Q: The target is an EAL domain-containing protein from an unclassified Pseudoalteromonas, possibly just one domain of it.

Target sequence: MRSQVATNISGKQLLQKEFFSQLSELLEIYELIPSDIGLELTEHALIEADDELLKNLSLLQVQGVDIAIDDFGTGYSSLSYLNKLPVNTLKIDKSFVDNAPYRNNDSAIFEAIVDVAHKLDLLVIAEGVETTQHVEYCKSKNVDMLQGYSYSKPLSSQKLESFLLPSKS

Starting minibinder: QEELFEYEANGNTFRISVSDSGKLIISLRRKSSENTEEARKAFRESLEEFQEFLEKNLDSLLKALAKAKKAFEKKKADAQ

Backbone model:
Amino acid sequence: MRSQVATNISGKQLLQKEFFSQLSELLEIYELIPSDIGLELTEHALIEADDELLKNLSLLQVQGVDIAIDDFGTGYSSLSYLNKLPVNTLKIDKSFVDNAPYRNNDSAIFEAIVDVAHKLDLLVIAEGVETTQHVEYCKSKNVDMLQGYSYSKPLSSQKLESFLLPSKS
Amino acid sequence: QEELFEYEANGNTFRISVSDSGKLIISLRRKSSENTEEARKAFRESLEEFQEFLEKNLDSLLKALAKAKKAFEKKKADAQ
């Protein structure tokens, strides 16, 4: 029903050069720096990226925007293709973290991902880290950052919620 | 990490959140493991809707982020 209304950018690529120019201008206006912004794209989203999108992502990364590949290991990406992606961080999907301490095959895959990421100068984040066992395992495998409920302190959402909910505050 | 906005359509998820360090995170998740033309079209359409939301709200999002960062820095300075 509502898909019949939006046709003004049909056939256009996400993150066009004009969008990136607007982002850069707004960052300057509000005295923000590019590292205040992060982009996270799944492996599947990046595999379908054309050369123009990859070029525009590279421009953002050079400016200092953090770009992460999310859910790595769930797609068909080759390791050589990973080297060509304009990313500086790799997030290991929860499914690899859950079983890695307990299953040799999952542990071997986890270690290989971390090793390759570090050889490509990528930071590694492990998602879904919930237990002390997961924490100790990830630390023992040189993961750079952990994400999960036990280690994240949320920024107060009240500072930003009034922005997004003008009718529901 | 706190979630500010989540849009889900056709199996794709688009999220805006703020990290513990006060960084605005824009997450684009294509859920489908299928590489059919239908799945690619669904992702593109969902992405266009999300892009329109971003374009309409980017100014306000960055303004709010800048204000929040200044408030946090003031509180830190006052605590010294």

A: All structures and effects on binding here are computed predictions, with none tested by experiment.

Q: The first mutant changes binder leucine 61 to isoleucine and leucine 65 to tyrosine. These helix residues touch target Leu164 and Leu32, respectively. What happens?

A: It scores level with the starting design, which remains the current lead. Ile61 has no steady target contact, while Tyr65 keeps target Leu32 and adds Asp36. The loss and gain may offset each other.

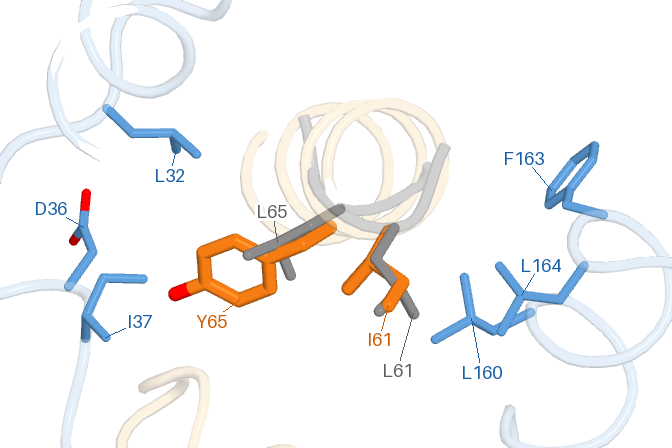
Binder leucine 61 to isoleucine and leucine 65 to tyrosine near target Leu32, Asp36 and Leu164, with old side chains gray, new ones orange and target residues blue. Dashes in these pictures mark polar contacts in a single prediction; the text counts only contacts that most of the models share.

Q: What about arginine 29 to glutamate with phenylalanine 43 to tyrosine? Arg29, on the binder's third strand, touches target Thr42 and forms salt bridges with Asp70 and Asp71. Phe43, in the helix, meets target Ala45.

A: Predicted binding hardly changes, and neither is kept. The contacts with target Thr42 and Ala45 survive, but Glu29 gives up the salt bridges and brings a like charge near target Asp71. The contacts don't explain why this costs so little.

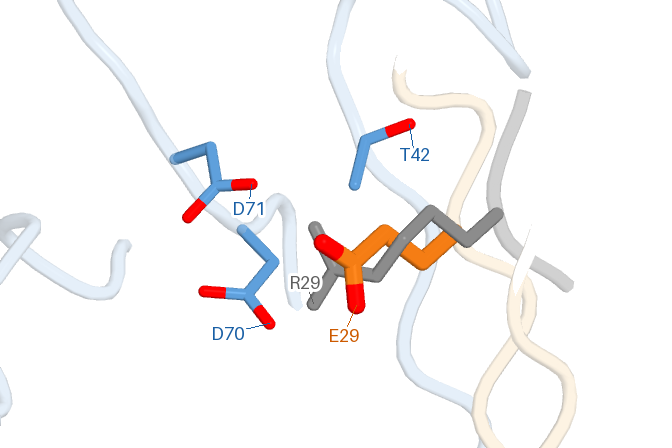
Binder arginine 29 to glutamate beside target Thr42, Asp70 and Asp71.

Q: Binder Leu28, on that strand, makes backbone hydrogen bonds with target Glu40 and Thr42 and rests against Leu41. Binder Glu48, in the helix, grazes target Ser10 and Lys12. How do leucine 28 to asparagine and glutamate 48 to phenylalanine fare?

A: The pair is predicted to weaken binding and is dropped. Phe48 meets target Lys12, but the binder shifts, and Asn28 loses target Leu41 and Thr42. Binder Arg29 and Arg30 also lose contacts. A polar amide probably suits this nonpolar spot poorly, though Phe48 may contribute.

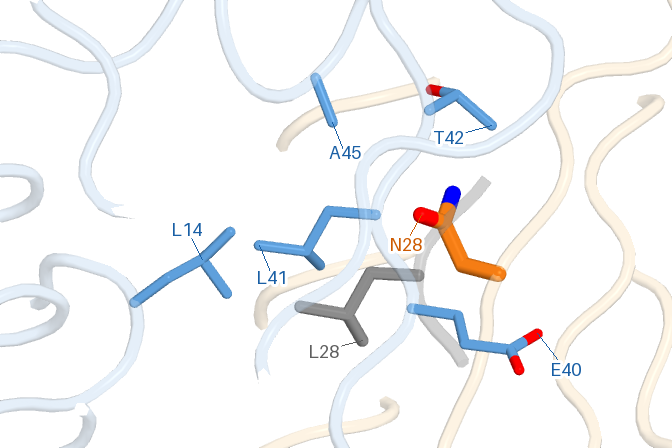
Binder leucine 28 to asparagine near target Glu40, Leu41 and Thr42.

Q: Binder Ser60, in the helix, has no steady target contact. What does serine 60 to leucine do?

A: The mutant ties with the current lead and is set aside. Leu60 reaches target Leu164, and binder Glu6 picks up target Pro154, but these additions apparently count for little.

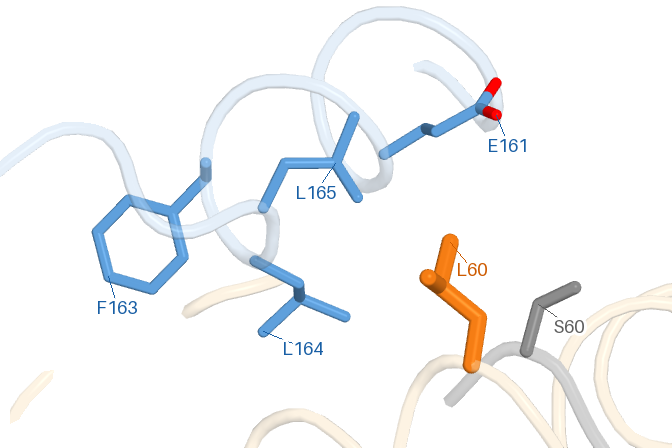
Binder serine 60 to leucine near target Phe163 and Leu164.

Q: And leucine 28 to isoleucine alone, where the binder meets target Glu40, Leu41 and Thr42?

A: This scores above the current lead and replaces it. Ile28 keeps the same backbone bonds and packing, while the binder shifts and its Leu47 and Gln51 leave target Leu14. The contacts show no obvious gain, but isoleucine's beta-branched side chain favors strands and may steady the pairing with the target.

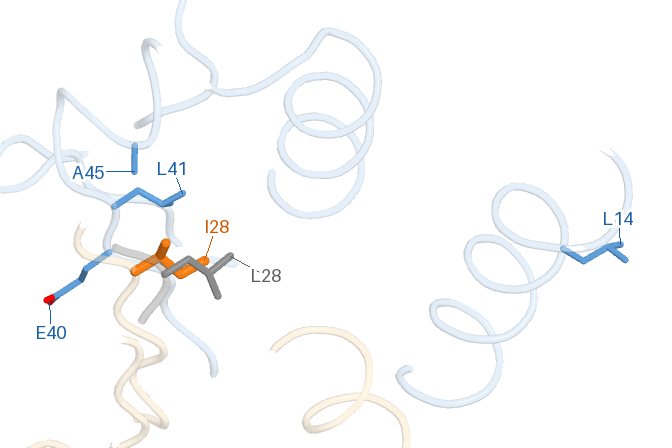
Binder leucine 28 to isoleucine near target Leu14, Glu40 and Leu41.

Q: In the binder's helix, Asp59 touches target Leu26 and Tyr30, hydrogen bonding to the latter. Does aspartate 59 to tyrosine matter?

A: Predicted binding is much the same, so aspartate stays. Tyr59 reproduces those contacts, while binder Leu62 loses target Tyr30. The ring seems to fit without offering an advantage.

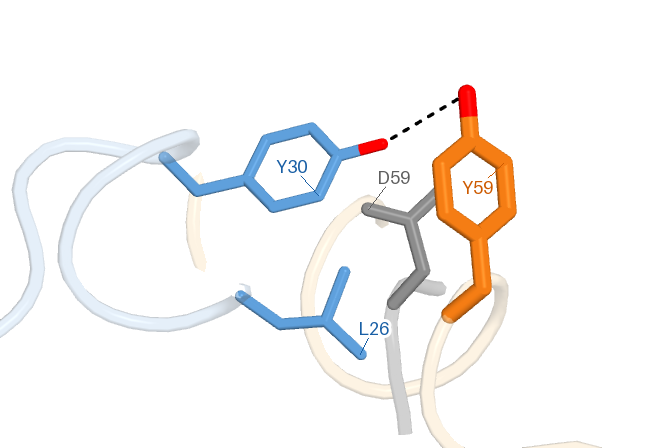
Binder aspartate 59 to tyrosine beside target Leu26 and Tyr30.

Q: Suppose the binder's first strand takes glutamate 2 to lysine and phenylalanine 5 to tyrosine. Neither original residue steadily touches the target.

A: The result scores on a par with the current lead and isn't adopted. The binder moves, with Lys2 brushing target Phe163, Tyr5 and Phe53 reaching target Leu160, and Leu47 regaining target Leu14. Binder Arg40 loses a salt bridge to target Glu48, perhaps cancelling those gains.

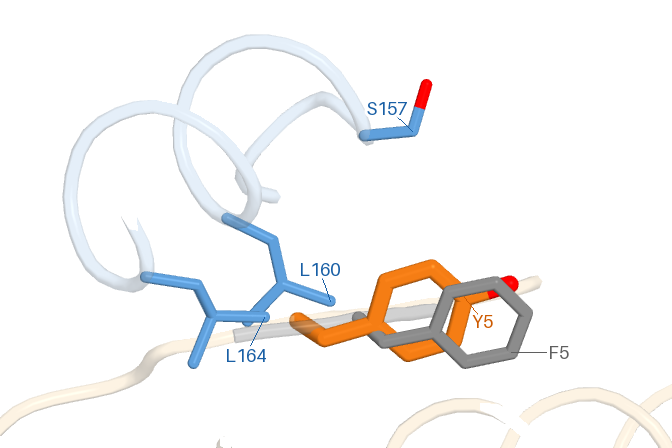
Binder phenylalanine 5 to tyrosine near target Ser157, Leu160 and Leu164.

Q: How about isoleucine 26 to tryptophan with arginine 40 to lysine? Binder Ile26 pairs its backbone with target Gly38 and Glu40 and lies against Leu39. Arg40, in the binder's helix, has that salt bridge to target Glu48.

A: This mutant scores below the current lead and is discarded. Trp26 retains the backbone bonds but trades target Leu39 for Phe19, Leu23 and Ile37, and the binder shifts. Lys40 touches target Glu48 without the salt bridge. The bulky indole may crowd the interface, although the pair doesn't isolate that effect.

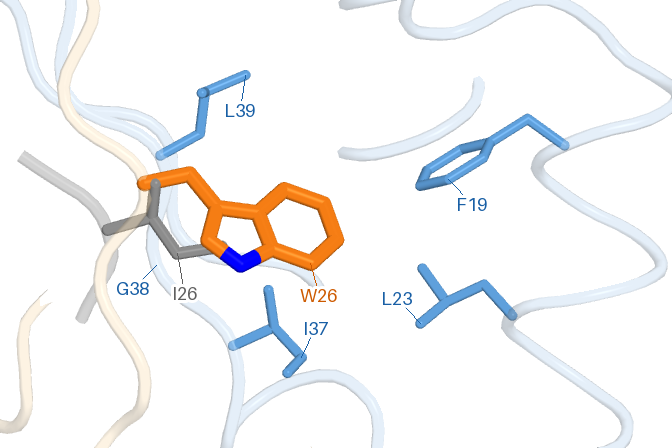
Binder isoleucine 26 to tryptophan among target Phe19, Leu23, Ile37 and Leu39.

Q: Binder Leu24 makes backbone hydrogen bonds with target Asp36 and Gly38, and binder Lys69, in the helix, packs against Asp36 with a salt bridge. What follows from leucine 24 to tyrosine and lysine 69 to arginine?

A: Together they are predicted to weaken binding, so both are left out. Tyr24 holds the backbone bonds and adds target Ile37, while Arg69 keeps the salt bridge but loses the packing. Either larger side chain may fit awkwardly around target Asp36.

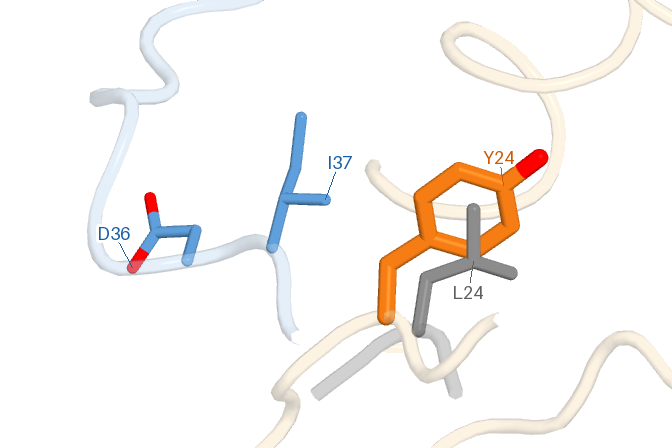
Binder leucine 24 to tyrosine beside target Asp36 and Ile37.

Q: Now arginine 40 to lysine comes with glutamate 48 to lysine. Binder Arg40 forms its salt bridge with target Glu48, while the binder's own Glu48 only skims target Lys12.

A: The combination is predicted to strengthen binding and becomes the current lead. Lys40 still touches target Glu48 but lacks the salt bridge, and Lys48 has no steady target contact. The contacts don't account for the gain. A more positive binder may suit the nearby acidic residues, but neither substitution can be credited alone.

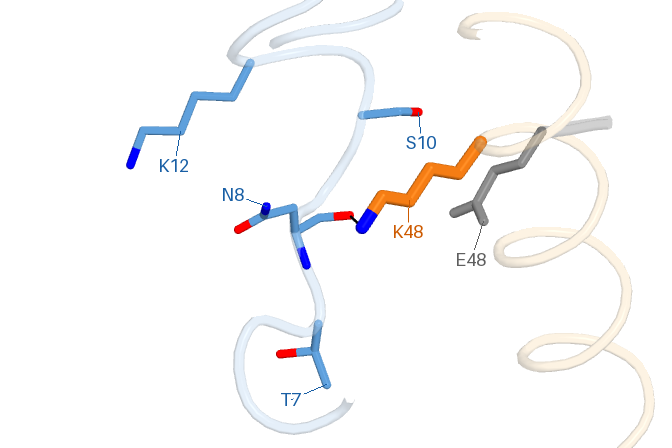
Binder glutamate 48 to lysine near target Ser10 and Lys12.

Q: Binder Leu65 now touches target Leu32 and Asp36. What does leucine 65 to tyrosine do by itself?

A: It scores below the current lead, so leucine stays. Tyr65 has the same partners, but the binder shifts. Its third strand gains contacts around target Ser35 to Gly38, while its Leu62 loses target Leu27 and its Ala66 loses target Tyr30. The ring may unseat the helix here. It was tolerated earlier alongside Ile61, so its cost seems to depend on the rest of the binder.

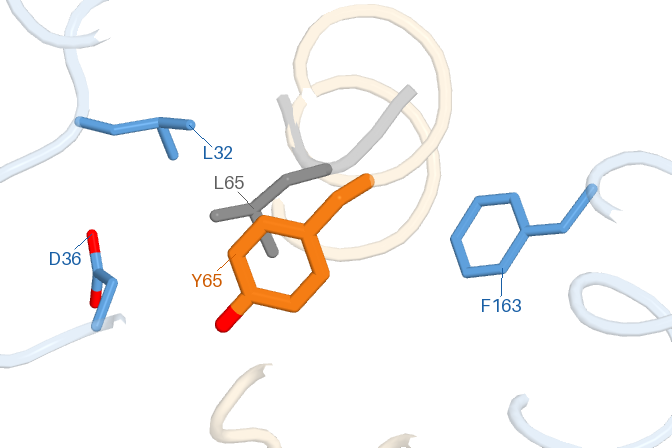
Binder leucine 65 to tyrosine near target Leu32, Asp36 and Phe163.

Q: What of isoleucine 28 to tyrosine with leucine 65 to methionine? Binder Ile28 meets target Glu40, Leu41 and Thr42, and Leu65 meets target Leu32 and Asp36.

A: Binding is predicted to weaken sharply, and the mutant is dropped. Both positions keep their partners and Met65 adds target Ile37, yet the binder is displaced. An aromatic ring may be too large beside target Leu41, though methionine could share the blame.

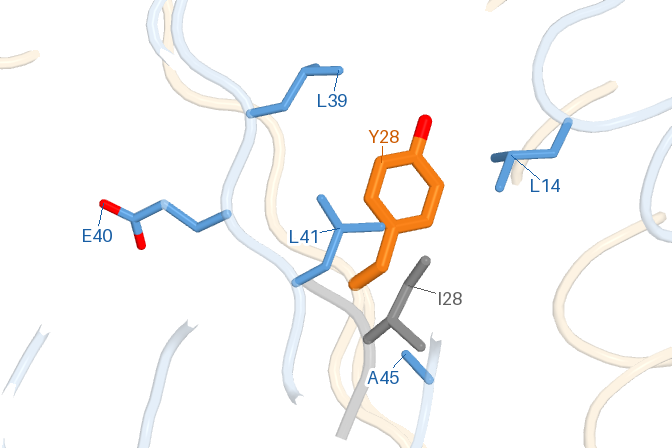
Binder isoleucine 28 to tyrosine near target Leu39, Glu40 and Leu41.

Q: And isoleucine 28 to histidine, at that same site, with lysine 63 to serine? Lys63, in the binder's helix, touches target Tyr30.

A: That scores far below the current lead and isn't kept. Ser63 still reaches target Tyr30, but His28 loses target Leu41 and Thr42. As the binder shifts, its Arg29 and Arg30 also let go of Thr42. The resemblance to the Asn28 mutant suggests that a polar side chain here loosens the end of the strand, although both mutants carry a second substitution.

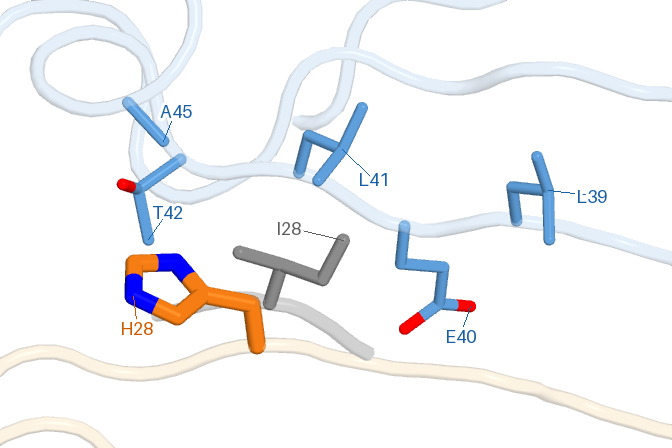
Binder isoleucine 28 to histidine near target Glu40, Leu41 and Thr42.

Q: Neither Tyr7, on the binder's first strand, nor Ser21, in a binder loop, steadily touches the target. How do tyrosine 7 to lysine and serine 21 to arginine compare?

A: Scoring above the current lead, this mutant takes its place. Lys7 makes no steady target contact, Arg21 just grazes target Ser162, and binder Lys23 loses target Ile37. These contacts leave the gain unexplained, though added positive charge is again a possible cause.

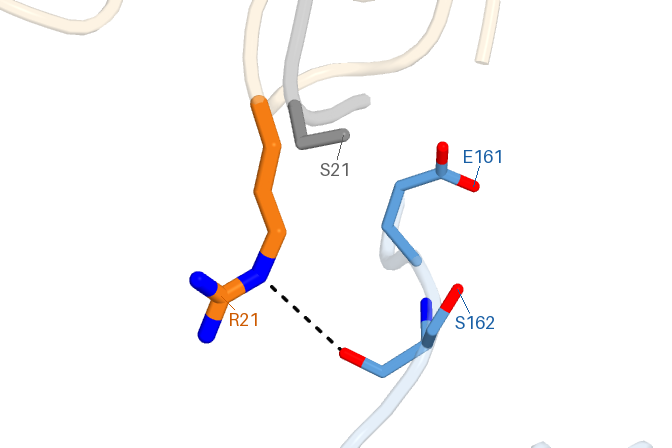
Binder serine 21 to arginine near target Glu161 and Ser162.

Q: Consider arginine 44 to histidine with aspartate 59 to asparagine. Arg44, in the binder's helix, forms a salt bridge with target Glu48 and hydrogen bonds to its backbone. Binder Asp59 meets target Leu26 and Tyr30.

A: No clear change in binding is predicted, and the current lead stands. His44 retains only the backbone bond, while Asn59 preserves aspartate's contacts, including the hydrogen bond to target Tyr30. Position 59 apparently needs no charge.

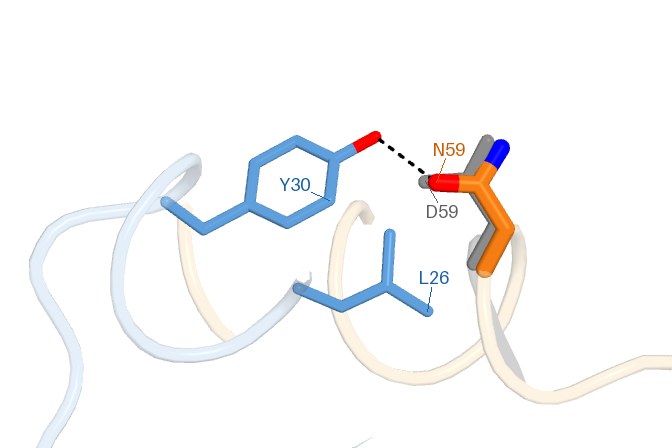
Binder aspartate 59 to asparagine beside target Leu26 and Tyr30.

Q: What about phenylalanine 5 to tyrosine with serine 32 to asparagine? Binder Phe5 has no steady target contact, and Ser32, in a binder loop, touches target His44.

A: They score even with the current lead and aren't carried forward. Tyr5 makes no steady contact this time, and Asn32 still meets target His44, so these conservative substitutions seem to alter little.

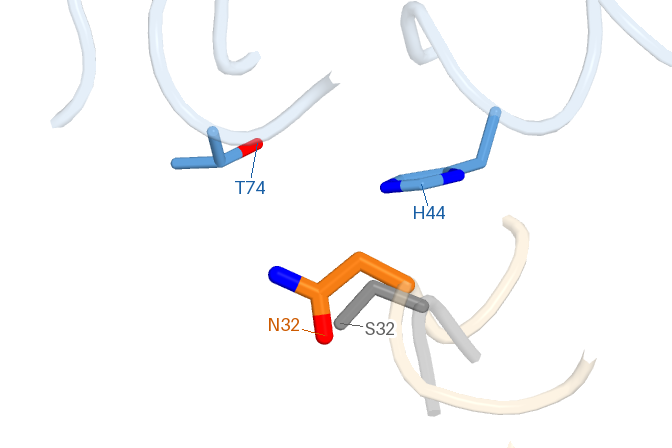
Binder serine 32 to asparagine near target His44 and Thr74.

Q: Which design comes out best overall?

A: The one combining tyrosine 7 to lysine, serine 21 to arginine, leucine 28 to isoleucine, arginine 40 to lysine and glutamate 48 to lysine. It scores far above the start, and its interface is predicted with confidence.

Final sequence: QEELFEKEANGNTFRISVSDRGKLIISIRRKSSENTEEAKKAFRESLKEFQEFLEKNLDSLLKALAKAKKAFEKKKADAQ

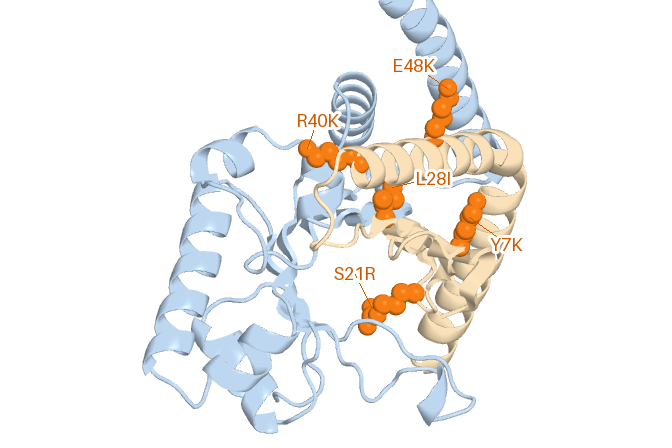
The final complex, with the target pale blue, the binder pale orange and side chains that differ from the start as orange spheres.

Q: What does this target want from a binder?

A: The predictions favor a strand whose positions 24, 26 and 28 pair through the backbone with target Asp36 to Thr42. Aliphatic side chains suit these positions, with isoleucine at 28 the one gain traced to a single substitution. Alongside, binder Leu58, Leu62, Leu65 and Ala66 cover the target's nonpolar patch of Phe19, Leu23, Leu26, Leu27, Tyr30 and Leu32. Binder position 59 accepts varied side chains that hydrogen bond to target Tyr30.

Around that core, binder Lys23, Arg29, Arg44 and Lys69 form modeled salt bridges with acidic target residues, although mutants lacking those at 29 or 44 hold level. Extra positive charge at the margins accompanies the other gains, without being a proven cause.

The predictions argue against polar or aromatic residues at binder position 28 and bulky rings at 24, 26 or 65, with the caution that most of this evidence comes from paired substitutions. Simply adding contacts near target Leu160 and Leu164 brings no predicted benefit.